The target is Mut7-C ubiquitin from Thermoflexus.

Target sequence: MIEIHLYGDLRRYIGQEDPRQDAVALLPYRPGTTVAEALRDLGVPLEEARHIFINGLYDPEGMRRALREGDRIGVFPQNMTMPHIRLFAPRATREG

Starting binder: MNLSKKELRKIYYKEIEKELKIGKKYIDKLEENGEDPKIVKKVRLKVTDAADRKYQRVDALLSQ

Here is the predicted structure of the unmutated complex.
Amino acid sequence: MIEIHLYGDLRRYIGQEDPRQDAVALLPYRPGTTVAEALRDLGVPLEEARHIFINGLYDPEGMRRALREGDRIGVFPQNMTMPHIRLFAPRATREG
Amino acid sequence: MNLSKKELRKIYYKEIEKELKIGKKYIDKLEENGEDPKIVKKVRLKVTDAADRKYQRVDALLSQ
Repeated sequence: MIEIHLYGDLRRYIGQEDPRQDAVALLPYRPGTTVAEALRDLGVPLEEARHIFINGLYDPEGMRRALREGDRIGVFPQNMTMPHIRLFAPRATREG
Repeated sequence: MNLSKKELRKIYYKEIEKELKIGKKYIDKLEENGEDPKIVKKVRLKVTDAADRKYQRVDALLSQ
């Protein structure tokens, strides 16, 4: 199973508008599926999915990443500020 | 006594960032000590999920 956690306005695409509740979609793992494909299957417009965290790490190329069994994906919109992006980035992206 | 929404957001975000830095130091020590990557992943997710929920709450409360 793959866990997709939606934040901000993206929560509306799976019907969760109560800010006190988590907005989580569970998808079956299928080899070769990317984050972008999973979001499209949920009905999330890709242009609204600004920031992708994979297993708690920020990935600026996360949309293109192949999913793995048990992945937890965090998806944030462009209008939401997240100061922790720099703290939890992969080593290759921290030097940019 | 009324702080602006901008000022309140800064205060809340600063507190969340302090918690994240503490968690990150703990995670870094686990990795330095050769801890099982599956355990490190679980700890990282607990730290980042807690912060993500707080960011969501702050944004919702201060977005009007």

Nothing was measured: all structures and effects on binding are a model's predictions.

The first trial made two substitutions in the binder, Y13D/Q56D. Tyr13 only grazed the target's Thr81 and Pro83, while Gln56 hydrogen-bonded to the backbone of target Gly8 and rested against Arg11. The modelled interaction got stronger, and both were kept. Asp13 had no steady contact, but Asp56 retained the hydrogen bond, met target Tyr7 and formed a salt bridge with Arg11. That charge pairing is the likelier explanation, though neither substitution was tried alone.

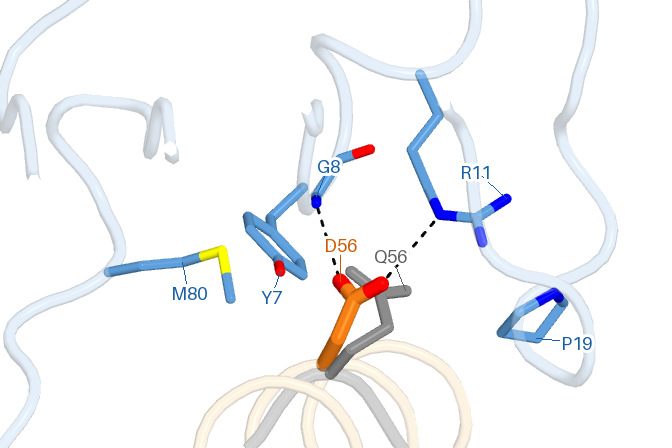
Q56D near target Tyr7, Gly8 and Arg11, with the old side chain gray, the new one orange and target residues blue. These views use one predicted model apiece and draw its polar contacts as dashes; a bond that most other predictions lack is treated as absent in the text.

Next came R57V, at a binder arginine that just brushed target Pro19 and Arg20. The modelled interaction became far weaker, so Arg57 stayed. The variant could not be placed reliably on the target, which the loss of such faint contacts does not explain.

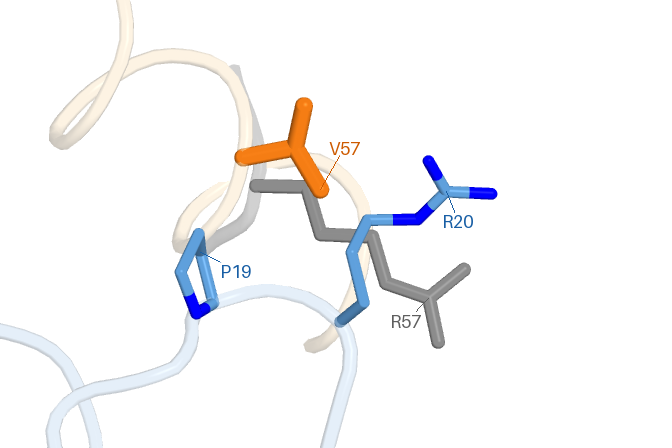
R57V beside target Pro19 and Arg20.

The third trial was E17T/L45R/Y55F. Glu17 lay against target Pro83, and Leu45 against Asn55 and Arg72. Tyr55 touched target Met82 and Pro83 and hydrogen-bonded to the Thr81 backbone. This set weakened the modelled interaction and was dropped. Arg45 gained a hydrogen bond to the backbone of target Gly70, but Thr17 hardly reached Pro83, Phe55 lacked the tyrosine's bond, and binder Arg44 and Asp52 lost hydrogen bonds too. The losses plausibly outweighed the gain.

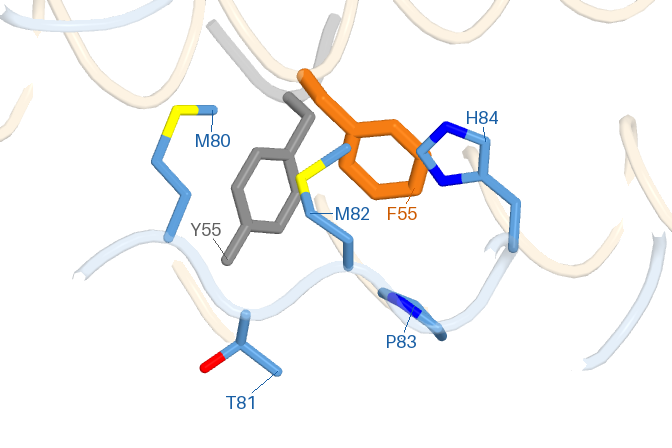
Y55F alongside target Thr81, Met82, Pro83 and His84.

E17K/D52F again replaced the glutamate beside target Pro83, along with Asp52, which hydrogen-bonded to target Tyr7 and His84 and touched Phe76. The result was a stronger modelled interaction and a new best design so far. Lys17 now leaned on target His84, and Phe52 settled among target Tyr7, Phe53, Phe76 and Met82. This largely aromatic patch probably suits a ring better than a carboxylate, which is costly to remove from water, although Lys17 may have contributed.

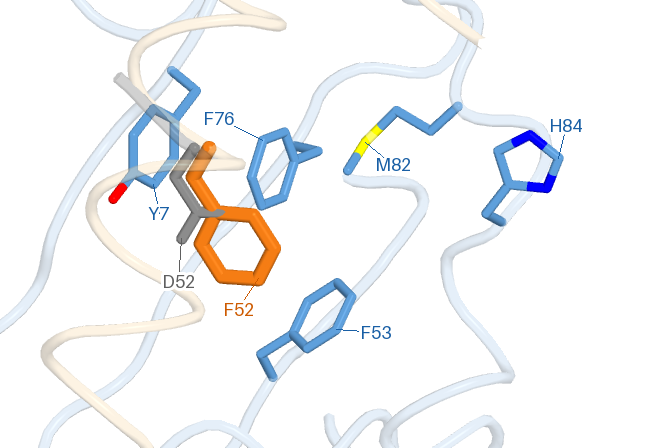
D52F among target Tyr7, Phe53, Phe76 and Met82.

Y12L altered a position on the binder's first helix with no lasting target contact. The modelled interaction was essentially unchanged, and Tyr12 was retained. Leucine found no partner either, presumably why it mattered so little.

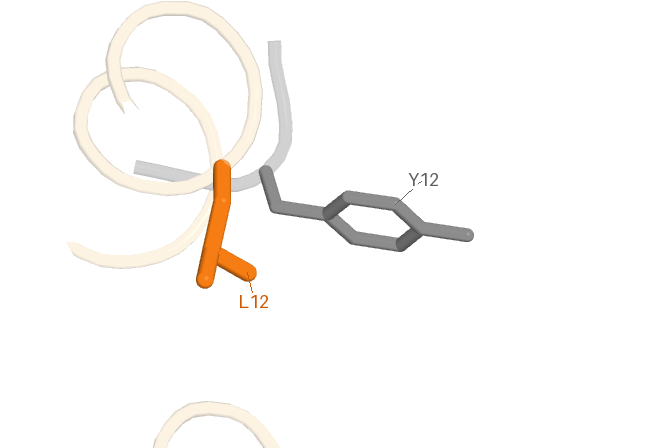
Y12L, with no target residue near enough to be drawn.

On the same helix, L20A shortened a leucine lying against target Leu87 and Phe88. The modelled interaction strengthened, and the alanine was carried forward. It still touched both residues. Some neighbouring contacts went, but binder Ala51 reached target Phe88, binder Tyr55 reached Phe76, and binder Asp13 hydrogen-bonded to His84. Less bulk may have let the surfaces settle together more comfortably.

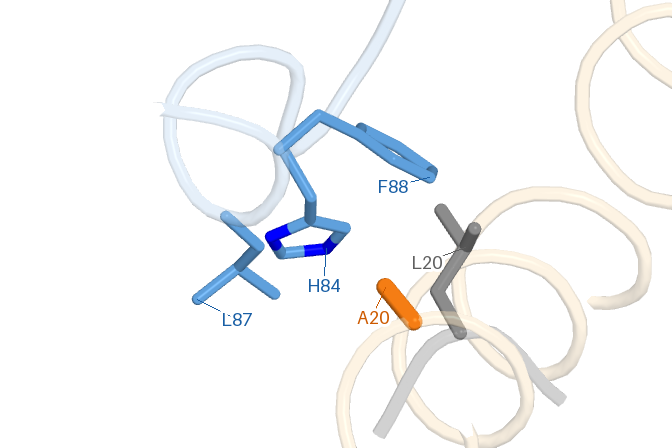
L20A facing target His84, Leu87 and Phe88.

The seventh trial, L45I, reshaped the side chain resting on target Asn55 and Arg72. It left the modelled interaction about level and was not adopted. Isoleucine had the same partners, suggesting that this spot accepts either branching pattern.

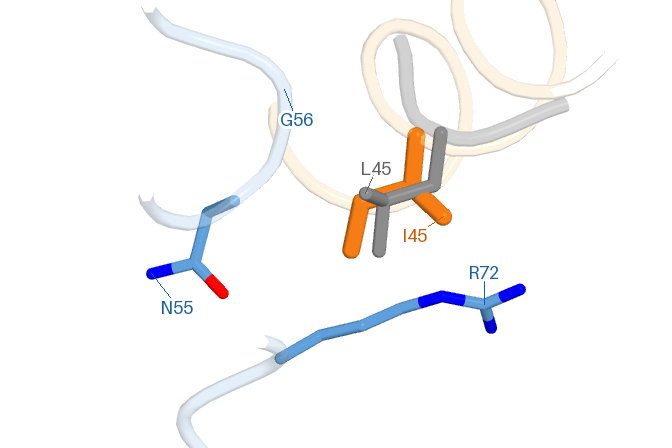
L45I near target Asn55, Gly56 and Arg72.

K17A/D28N removed two binder charges: Lys17, which touched target His84, and Asp28, which formed a salt bridge with target Arg91. The modelled interaction hardly moved, so the best design so far stood. Ala17 and Asn28 stayed against the same partners, without the salt bridge. Neither charge seemed essential, unless opposing effects cancelled.

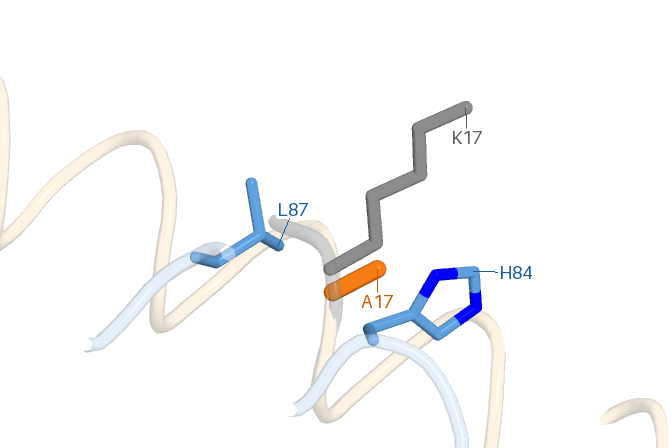
K17A beside target His84 and Leu87.

Then came R53K/Y55E. Arg53 made a salt bridge with target Asp22, while Tyr55 now sat among target Phe76, Met82, Pro83 and Phe88, hydrogen-bonded to the Pro83 backbone. The pair gave a weaker modelled interaction and was discarded. Lys53 preserved the salt bridge, whereas Glu55 only skimmed the target from Met80 to His84. The likely cost was exchanging a ring for a charge in mostly nonpolar surroundings.

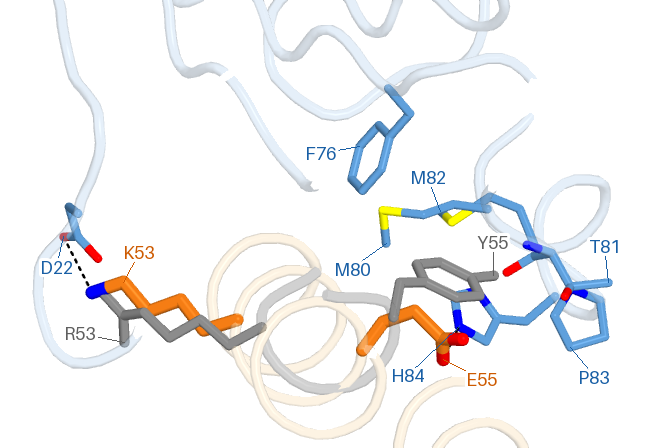
R53K/Y55E with target Asp22, Phe76, Met82 and Pro83.

In the tenth trial, F52V/D59E, the original phenylalanine contacted target Tyr7, Phe53, Gly56, Phe76 and Phe88, and the aspartate touched target Met80. The modelled interaction got weaker, and neither substitution was kept. Glu59 still met Met80, but Val52 fell short of Gly56 and Phe88. Valine is hydrophobic, yet it was probably too small to fill the aromatic patch.

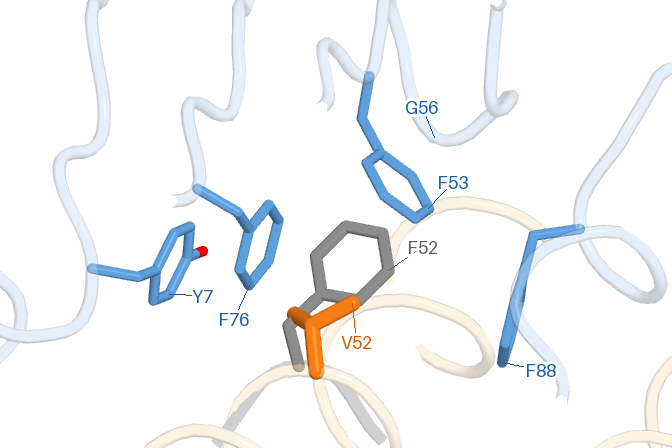
F52V amid target Tyr7, Phe53, Phe76 and Phe88.

T48S took a methyl group from a threonine that lay against target Phe88. With it the modelled interaction grew stronger, and serine joined the best design so far. Ser48 touched target Gly56 as well as Phe88, and binder Lys21 regained contact with target Leu87. As at position 20, a smaller side chain seemed to fit better beside Phe88.

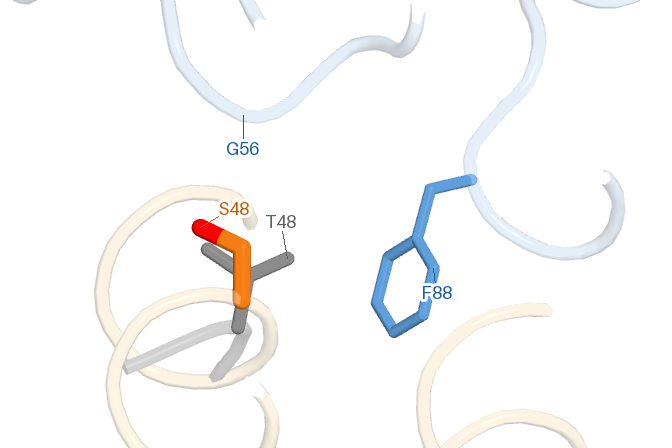
T48S next to target Gly56 and Phe88.

E32K reversed the charge of a glutamate at the edge of target Arg91's reach. No real change in the modelled interaction followed, and Glu32 remained. Lys32 put a positive charge near the arginine, but any repulsion was perhaps softened by water at this peripheral spot.

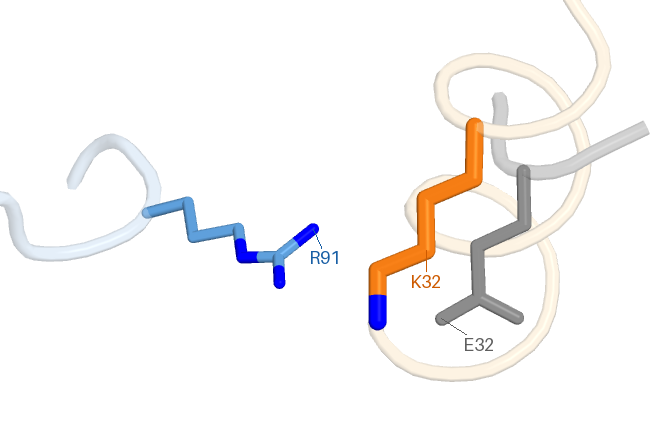
E32K near target Arg91.

The thirteenth trial was K17T/D56I. Lys17 rested on target His84, while Asp56 touched target Tyr7, hydrogen-bonded to the Gly8 backbone and paired with Arg11. The modelled interaction weakened sharply, and the pair was rejected. Thr17 made only glancing contacts. Ile56 lay against target Tyr7, Arg20, Gln21 and Met80 without either polar bond, and binder Arg53 lost its salt bridge to target Asp22. Since alanine had been tolerated at position 17, losing Asp56 was the more probable cause.

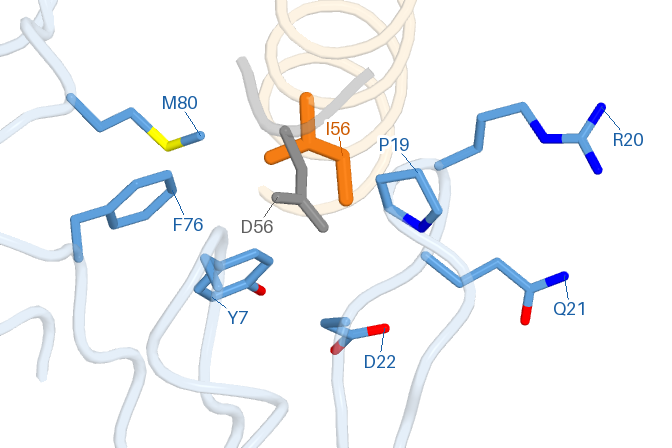
D56I among target Tyr7, Arg20, Gln21 and Met80.

Y12L/D59H/L61F followed. Of the old residues, only Asp59 had a steady partner, target Met80. Together they made the modelled interaction stronger, and all three were carried forward. His59 touched target Asn79 and Met80, Leu12 now reached target Pro83, and Phe61 stayed out of contact. Binder Asp13 also recovered its hydrogen bond to target His84. Broader coverage of this stretch may have helped, but no single substitution can take the credit, and Y12L alone had been neutral in an earlier design.

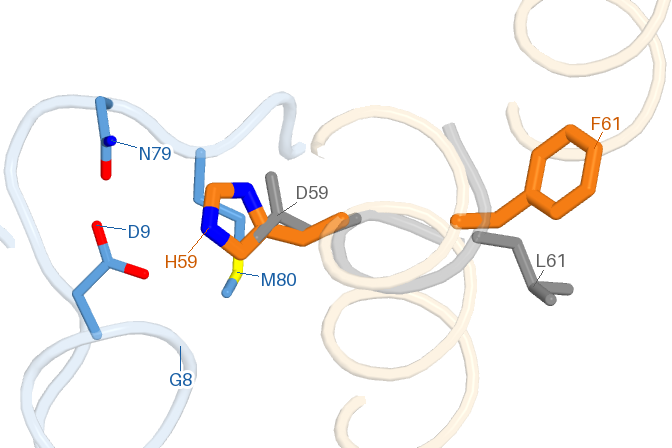
D59H/L61F with target Asp9, Asn79 and Met80.

D49S/Y55F changed the aspartate that paired with target Arg72, and the tyrosine that touched target Phe76, Met82 and Pro83 and bonded to the Pro83 backbone. A far weaker modelled interaction resulted, so both original residues stayed. Ser49 scarcely reached Arg72, and Phe55, with no hydroxyl, lost the hydrogen bond as well as contact with Phe76. Binder Leu12 and Asp13 also lost contacts. Either the missing salt bridge or the missing hydroxyl could have been responsible, or both.

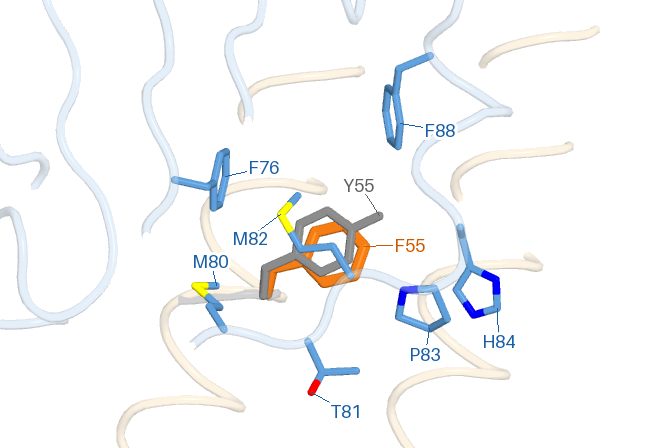
Y55F beside target Phe76, Met82 and Pro83.

D28Y/A60F introduced two aromatic rings, replacing an aspartate salt-bridged to target Arg91 and an alanine that touched target Pro19. The modelled interaction came out stronger, and both were kept. Tyr28 lay against Arg91 and Phe60 against Pro19, while binder His59 gained a hydrogen bond to target Asp9. Rings often stack well on arginine and proline, which may explain the gain, though their separate shares are unknown.

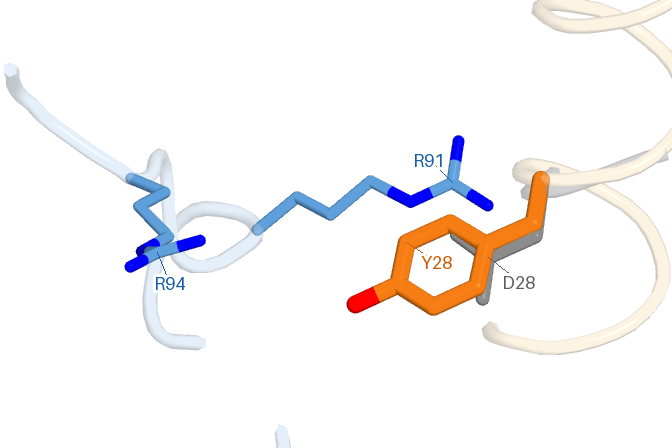
D28Y near target Arg91 and Arg94.

That trial produced the best design overall, with a modelled interaction far stronger than at the start and a confidently predicted interface. It carried Y12L/Y13D/E17K/L20A/D28Y/T48S/D52F/Q56D/D59H/A60F/L61F.

Final binder: MNLSKKELRKILDKEIKKEAKIGKKYIYKLEENGEDPKIVKKVRLKVSDAAFRKYDRVHFFLSQ

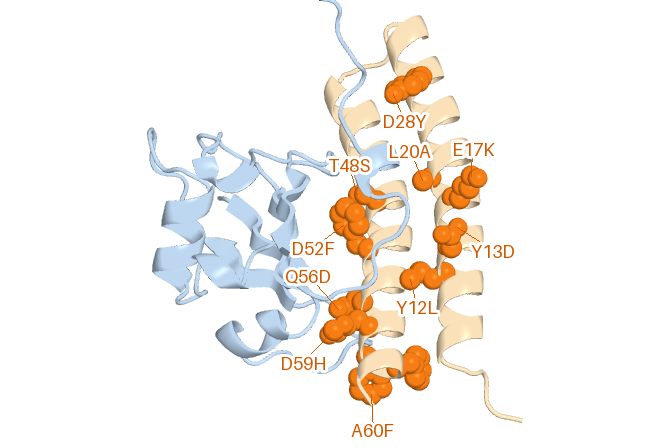
The whole final complex, with the target pale blue, the binder pale orange and side chains that differ from the start as orange spheres.

So what does this target want from a binder? The predictions favored an aromatic centre on the binder's second helix: a large ring at 52 against target Tyr7, Phe53 and Phe76, and tyrosine at 55, able to bond to the target backbone at Pro83. Around that centre they favored complementary charges, with binder Asp56 facing target Arg11, Asp49 facing Arg72, and a positive residue at 53 facing Asp22. Small side chains did best at binder positions 20 and 48, beside target Phe88. Toward the edges, rings at 28 and 60 were favored as a pair.

The predictions argued against shrinking Phe52 to valine, making position 56 hydrophobic, removing the charge at 49 or replacing Tyr55, although each of these was tried only alongside other substitutions. They also favored keeping binder Arg57 over valine, for reasons its sparse contacts did not reveal.